A binder for this site has to cover exposed phenylalanines, leucines and alanines while accommodating the charged and polar side chains among them. The surface is mostly helical and belongs to a carrier domain-containing protein from Actinomycetes.

Target sequence: MTTSVQNGPADRAGKGLSSAYRQPGTPLEADLARLFAARLQVAPVGVDDDFFELGGHSLMAAELLLDIEQELGFEVTARTLFLQPTIAQLAATMAGTEER

Starting minibinder, 93 residues: SRLDELFDKAIKIFLKFGAEVIKYGKGADLSEDDLQEVLSYFEEFAEADEEKDEELEALISELGDAIDDNDDYAAFEATFDAARRARKHILAQ

The predicted pose of the binder on its target:
Amino acid sequence: MTTSVQNGPADRAGKGLSSAYRQPGTPLEADLARLFAARLQVAPVGVDDDFFELGGHSLMAAELLLDIEQELGFEVTARTLFLQPTIAQLAATMAGTEER
Amino acid sequence: SRLDELFDKAIKIFLKFGAEVIKYGKGADLSEDDLQEVLSYFEEFAEADEEKDEELEALISELGDAIDDNDDYAAFEATFDAARRARKHILAQ
């Protein structure tokens, strides 16, 4: 049990998540985890963690979608975040939008 | 589906609101036309949905109240809350 006071992001364990931690398995998932962690102020963020369970709300949702477009260059619809709110789901959708 | 179309339209307006709120915070000034459009989209969503959802209707009423009060930040938050509740109906179809 750690007793340290953290001035940075909150521990995911304190969020009561329904998901077990699963680390990013691709560079895209790692990038998304970084953006989630920054906006939600929670670390670590697992790829199965639900944005809304992590504490995501209106402003954070808007900021995250803009971050994804600006930093990663993918056009992700707000629909996707609301309906498929995990990093794994977002990454799969983003990979599926690339033309082959 | 018609529910998907209305949801997508409402969410697009939510993103426009988000851009303003990011820039100006609680002082953001949201387009009255967009406020009326997003309200209309959610009202039509609730009418078209065969499942009656009193919580969704209450959230839409909160959006309308925020618009009437000229409380744009509250309208932004109510738009998010309505969209979050509406997603349950999209997922169920």

The binder meets the target with helices 1 and 4. All structures and effects described here come from computation, not from experiment. Each trial is compared with the working design, initially the starting sequence, and only a mutation that comes out ahead is carried forward.

Q: Binder E77, on helix 4, only grazes target S58. What does E77L do?

A: It is predicted to bind worse, and no reliable binding geometry emerges. A polar side chain may suit this spot because it can interact with water or the serine hydroxyl, as leucine cannot.

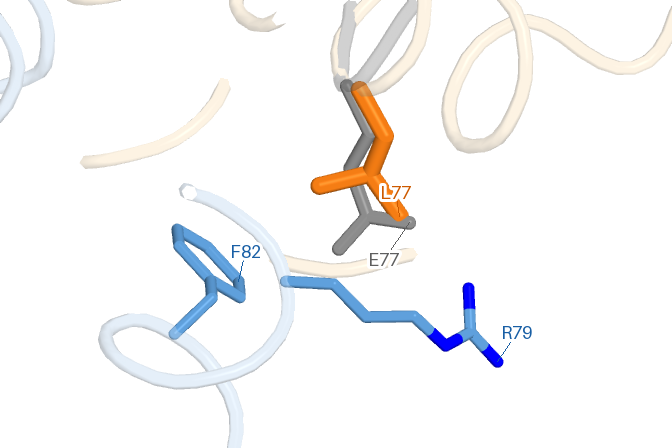
E77L near target R79 and F82, with the old binder laid onto the new pose (old side chain gray, new one orange, target residues blue). The close-ups each come from a single predicted structure, whose polar contacts are dashed; the description keeps to bonds found in a majority of the models.

Q: On helix 1, binder D4 forms a salt bridge with target R79. How does D4A fare?

A: The prediction is essentially unchanged, so D4 stays. Alanine hardly reaches R79, suggesting that this salt bridge contributes little.

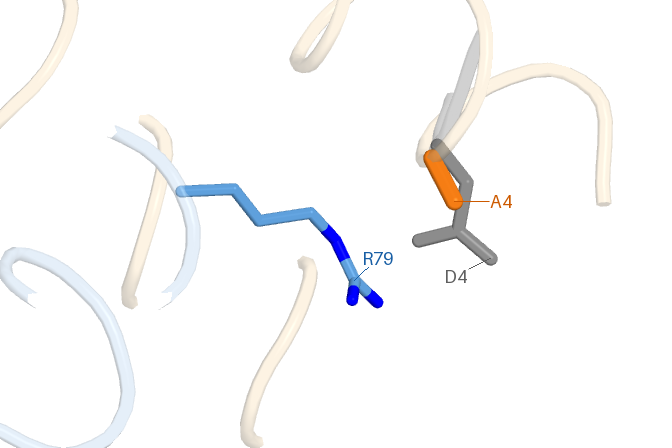
D4A beside target R79.

Q: Binder F80, on helix 4, nestles among target F52, H57, S58 and F82. What follows from F80S?

A: The variant comes out behind in the prediction and cannot be placed with confidence. Serine is probably too small and polar to replace a ring that fills the space between aromatic neighbors.

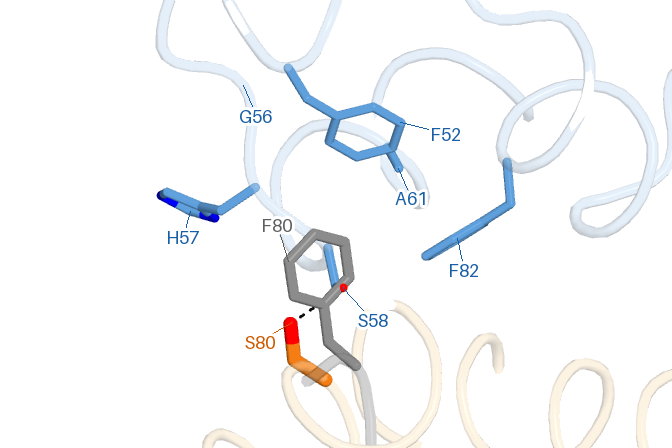
F80S among target F52, H57, S58 and F82.

Q: Binder D8, on helix 1, lies against target R79 and pairs with its charge. What is the effect of D8M?

A: It is computed to be unfavorable, with an uncertain binding mode. A short acidic side chain plausibly suits the arginine's surroundings better than a long neutral one.

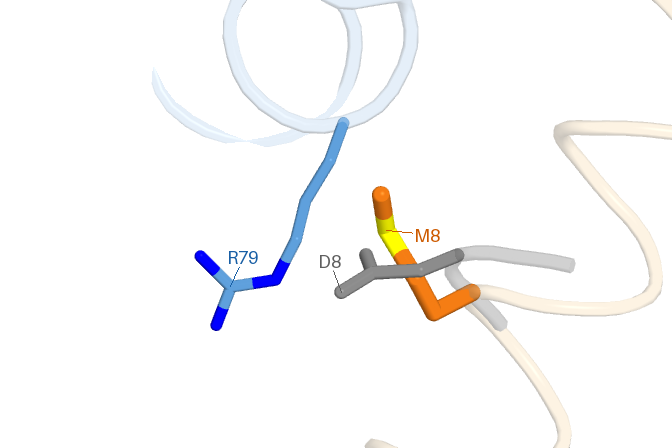
D8M beside target R79.

Q: Binder R84, on helix 4, rests against target F52. What happens with R84M?

A: This variant is predicted to bind better and becomes the working design. Methionine touches both F52 and F82 of the target, and binder E77 gains a hydrogen bond to target S58. A flexible, uncharged side chain likely fits these two rings more comfortably than arginine does.

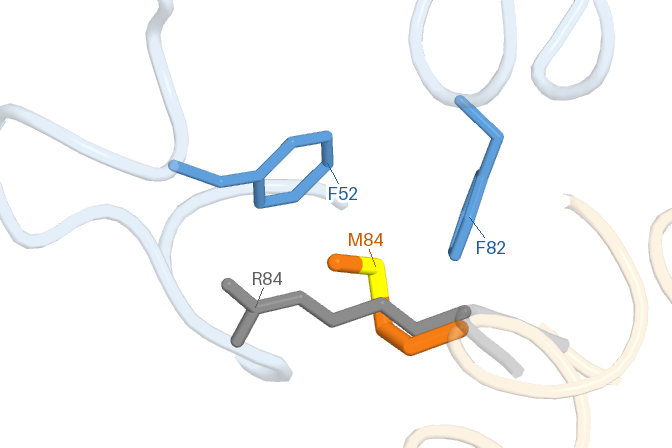
R84M with target F52 and F82.

Q: Binder I11, on helix 1, contacts target A78 and F82. What comes of swapping it for its isomer, I11L?

A: It comes out far ahead in the prediction and is kept. Leucine retains both contacts and adds target R79, while binder D8 loses its salt bridge to R79 and binder L15 loses touch with target A78. Isoleucine branches right next to the backbone, so removing that branch may favor the helix and let it settle against the target.

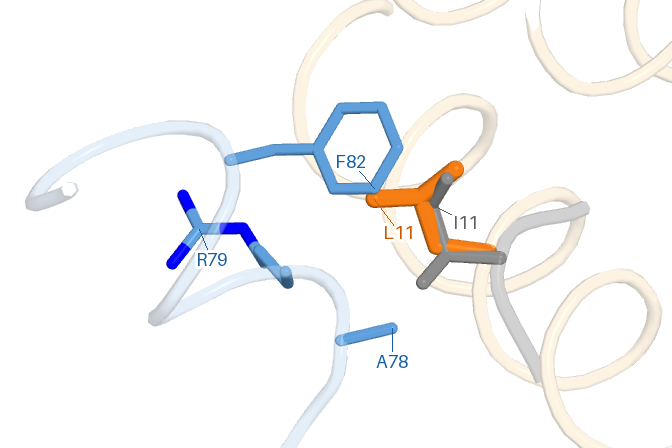
I11L with target A78, R79 and F82.

Q: Binder A83, on helix 4, sits against target F82. How does A83E compare?

A: Predicted binding is far worse. Glutamate still meets F82 and the binder's D8 salt bridge returns, but binder F7 loses contact with target R79, and binder R87 no longer lies against F82. A larger, charged group probably crowds the ring and is costly to strip of water.

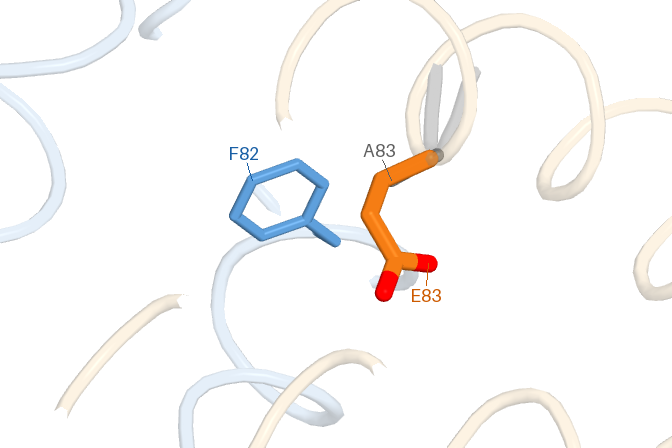
A83E against target F82.

Q: Binder L11 now touches target A78, R79 and F82. What does L11K do there?

A: The mutation is predicted to be severely damaging, leaving no dependable picture of the complex. The likely cause is a positive charge forced against a nonpolar patch and close to an arginine.

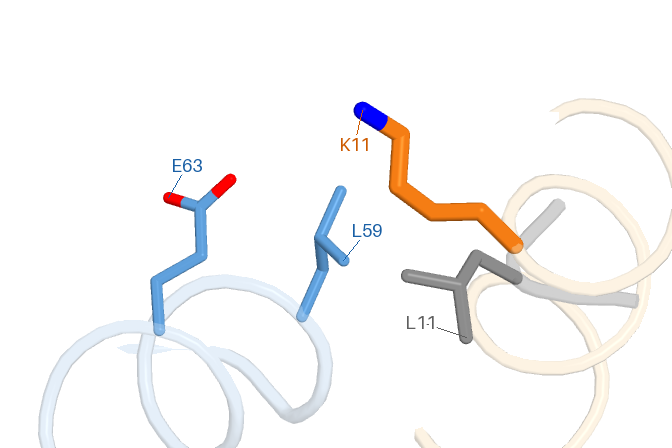
L11K with target L59 and E63, the old binder superimposed on the new pose.

Q: Binder F14, on helix 1, contacts target S58 and F82. What if F14W enlarges the ring?

A: It is predicted to be tolerated, without a gain, and F14 remains. Tryptophan additionally reaches target A61, A62 and A78, so a wider footprint alone does not guarantee a better prediction.

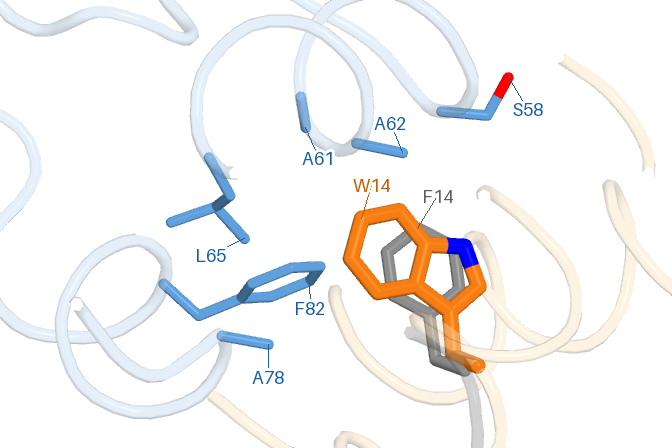
F14W among target S58, A61, A62, L65, A78 and F82.

Q: Binder A19, on helix 1, has no consistent contact with the target. What results from A19K?

A: The change is computed to be favorable and joins the working design. Lysine reaches target L66. Its hydrocarbon stem may cover the leucine while its charged tip stays in water.

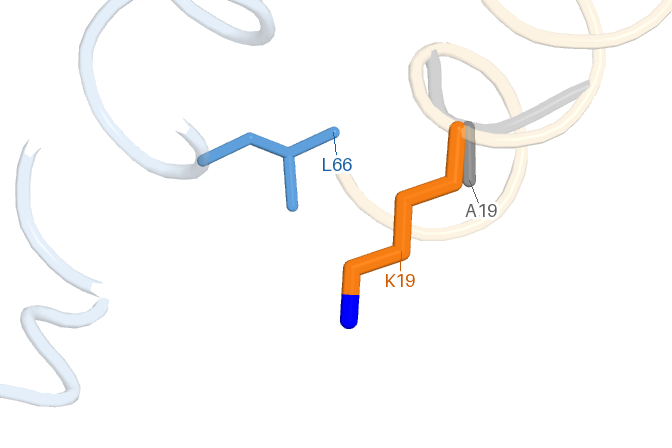
A19K beside target L66.

Q: Binder D8 still leans on target R79, though without the salt bridge. How does D8P turn out?

A: It falls far behind in the prediction, and its placement on the target is uncertain. Proline lacks the backbone hydrogen that a helix needs, so it may distort helix 1 as well as remove the acidic group near R79.

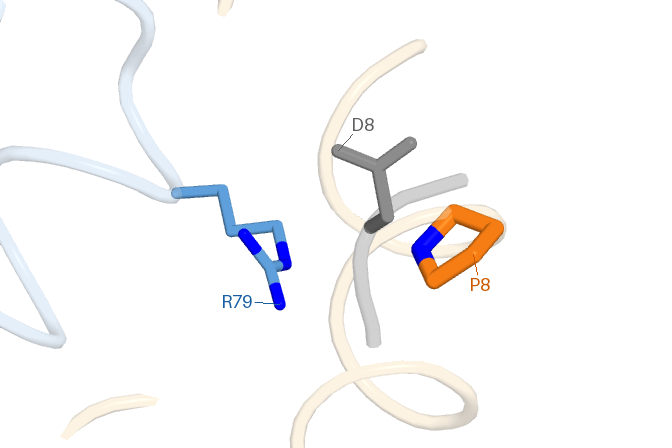
D8P near target R79.

Q: Binder L11 lies across target A78, R79 and F82. What happens when L11A shortens it?

A: The two come out about level in the prediction, and L11 is retained. Alanine touches the same residues, and binder E77 gains a hydrogen bond to target H57. Taken with isoleucine and lysine, this suggests that being nonpolar and helix-friendly matters more here than bulk.

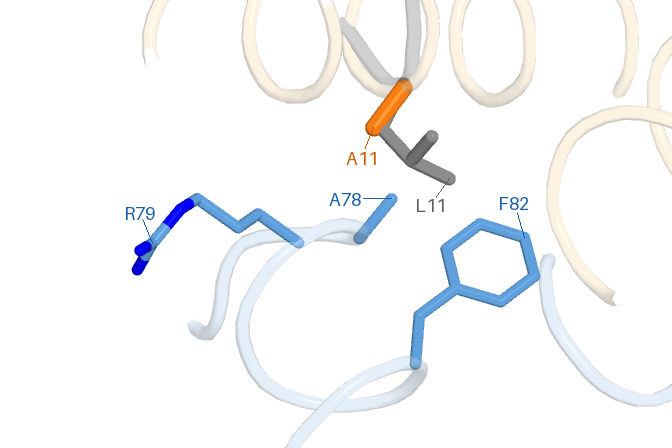
L11A with target A78, R79 and F82.

Q: Binder Y73, on helix 4, makes no lasting target contact. What is the effect of Y73F?

A: It is computed to be neutral and is not adopted. Phenylalanine also stays clear of the target, which probably explains the result. Binder E77 loses its hydrogen bond to target S58 at no evident cost.

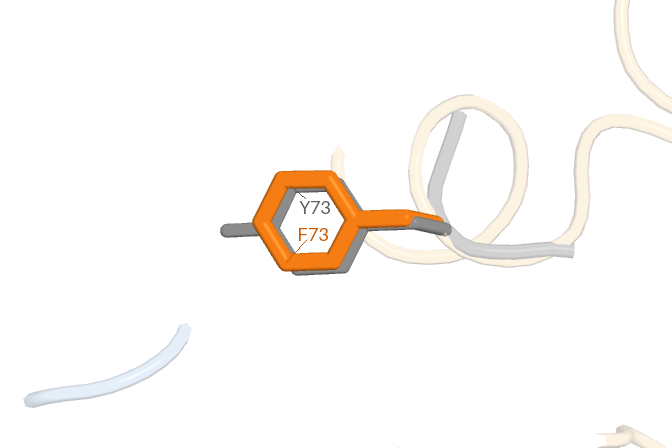
Y73F, with no target residue near enough to be drawn.

Q: Binder D4 pairs with target R79. What does lengthening it with D4E do?

A: Predicted binding stays about the same, and D4 is kept. Glutamate only brushes R79, which again suggests, as alanine does, that this salt bridge is dispensable.

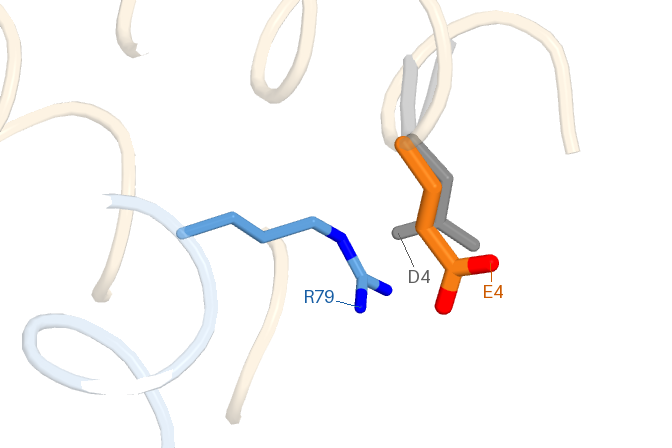
D4E beside target R79.

Q: Binder L11 contacts target A78, R79 and F82. How does L11K fare with A19K now present?

A: It is predicted to bind far worse, once more without a trustworthy arrangement of the two proteins. Lysine's value seems to depend on location: its charge can probably reach water at binder position 19 but would be buried at 11.

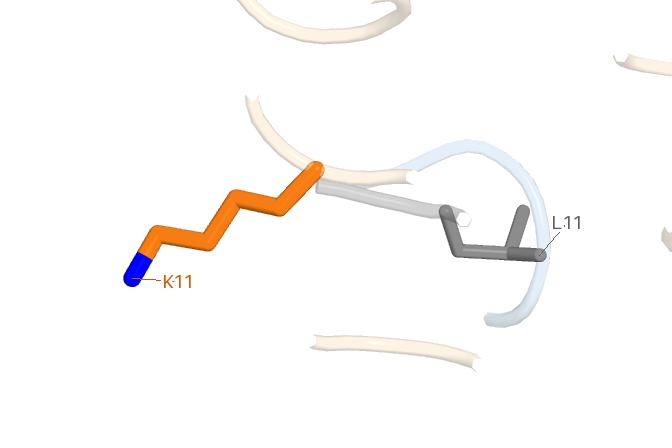
L11K with the old binder overlaid on the new pose and no target residue close enough to be drawn.

Q: Binder V21, on helix 1, rests on target L59. What comes of V21F?

A: The prediction hardly moves, so V21 stays. Despite its size, phenylalanine only skims L59, suggesting that this contact is peripheral.

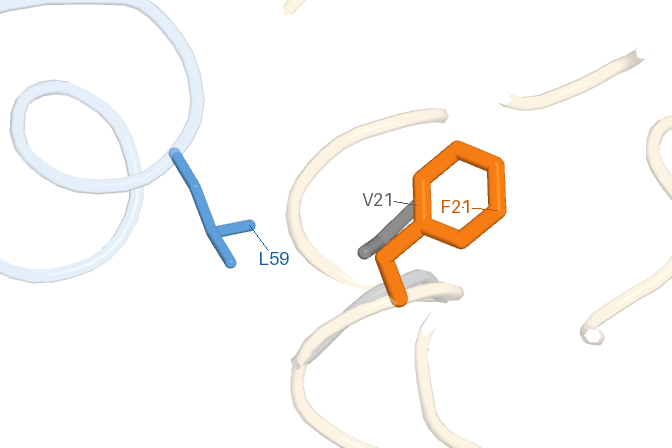
V21F near target L59.

The best design of the series carries I11L/A19K/R84M and is predicted to bind far better than the start, in a confidently modelled complex.

Final sequence: SRLDELFDKALKIFLKFGKEVIKYGKGADLSEDDLQEVLSYFEEFAEADEEKDEELEALISELGDAIDDNDDYAAFEATFDAAMRARKHILAQ

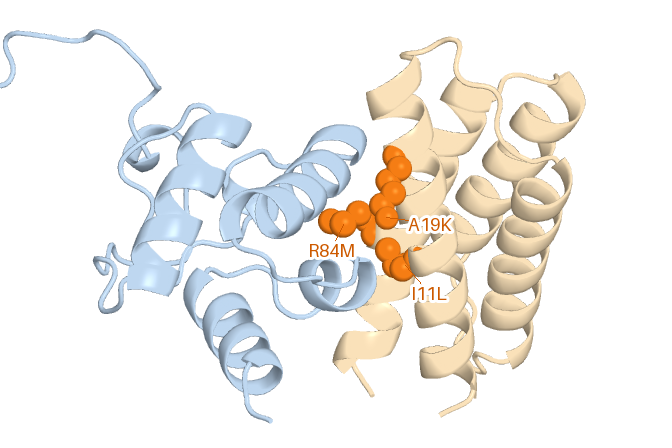
The whole final complex, with the target pale blue, the binder pale orange and the side chains of I11L/A19K/R84M as orange spheres.

The predictions favor a binder that surrounds target F82 with nonpolar side chains from two helices. On binder helix 4, that means phenylalanine at 80, a small alanine at 83, and methionine rather than arginine at 84, reaching target F52 as well. On helix 1, position 11 does best with leucine or alanine, and 14 accepts phenylalanine or tryptophan. Lysine at 19 extends the interface to target L66.

Further modelled contacts are untested by mutation. Binder I22 and F76 cover target L59, and binder F7, I90 and L91 cover target L83. Binder R87 pairs with target D50 and hydrogen-bonds to the backbone of F82.

Among the binder's polar positions, the predictions favor keeping D8 and E77, whereas the salt bridge from D4 appears optional. They disfavor a small polar residue at 80 and, most strongly, lysine at 11, glutamate at 83 and proline at 8, which argues against burying charge beside target F82 or interrupting the helix that faces it.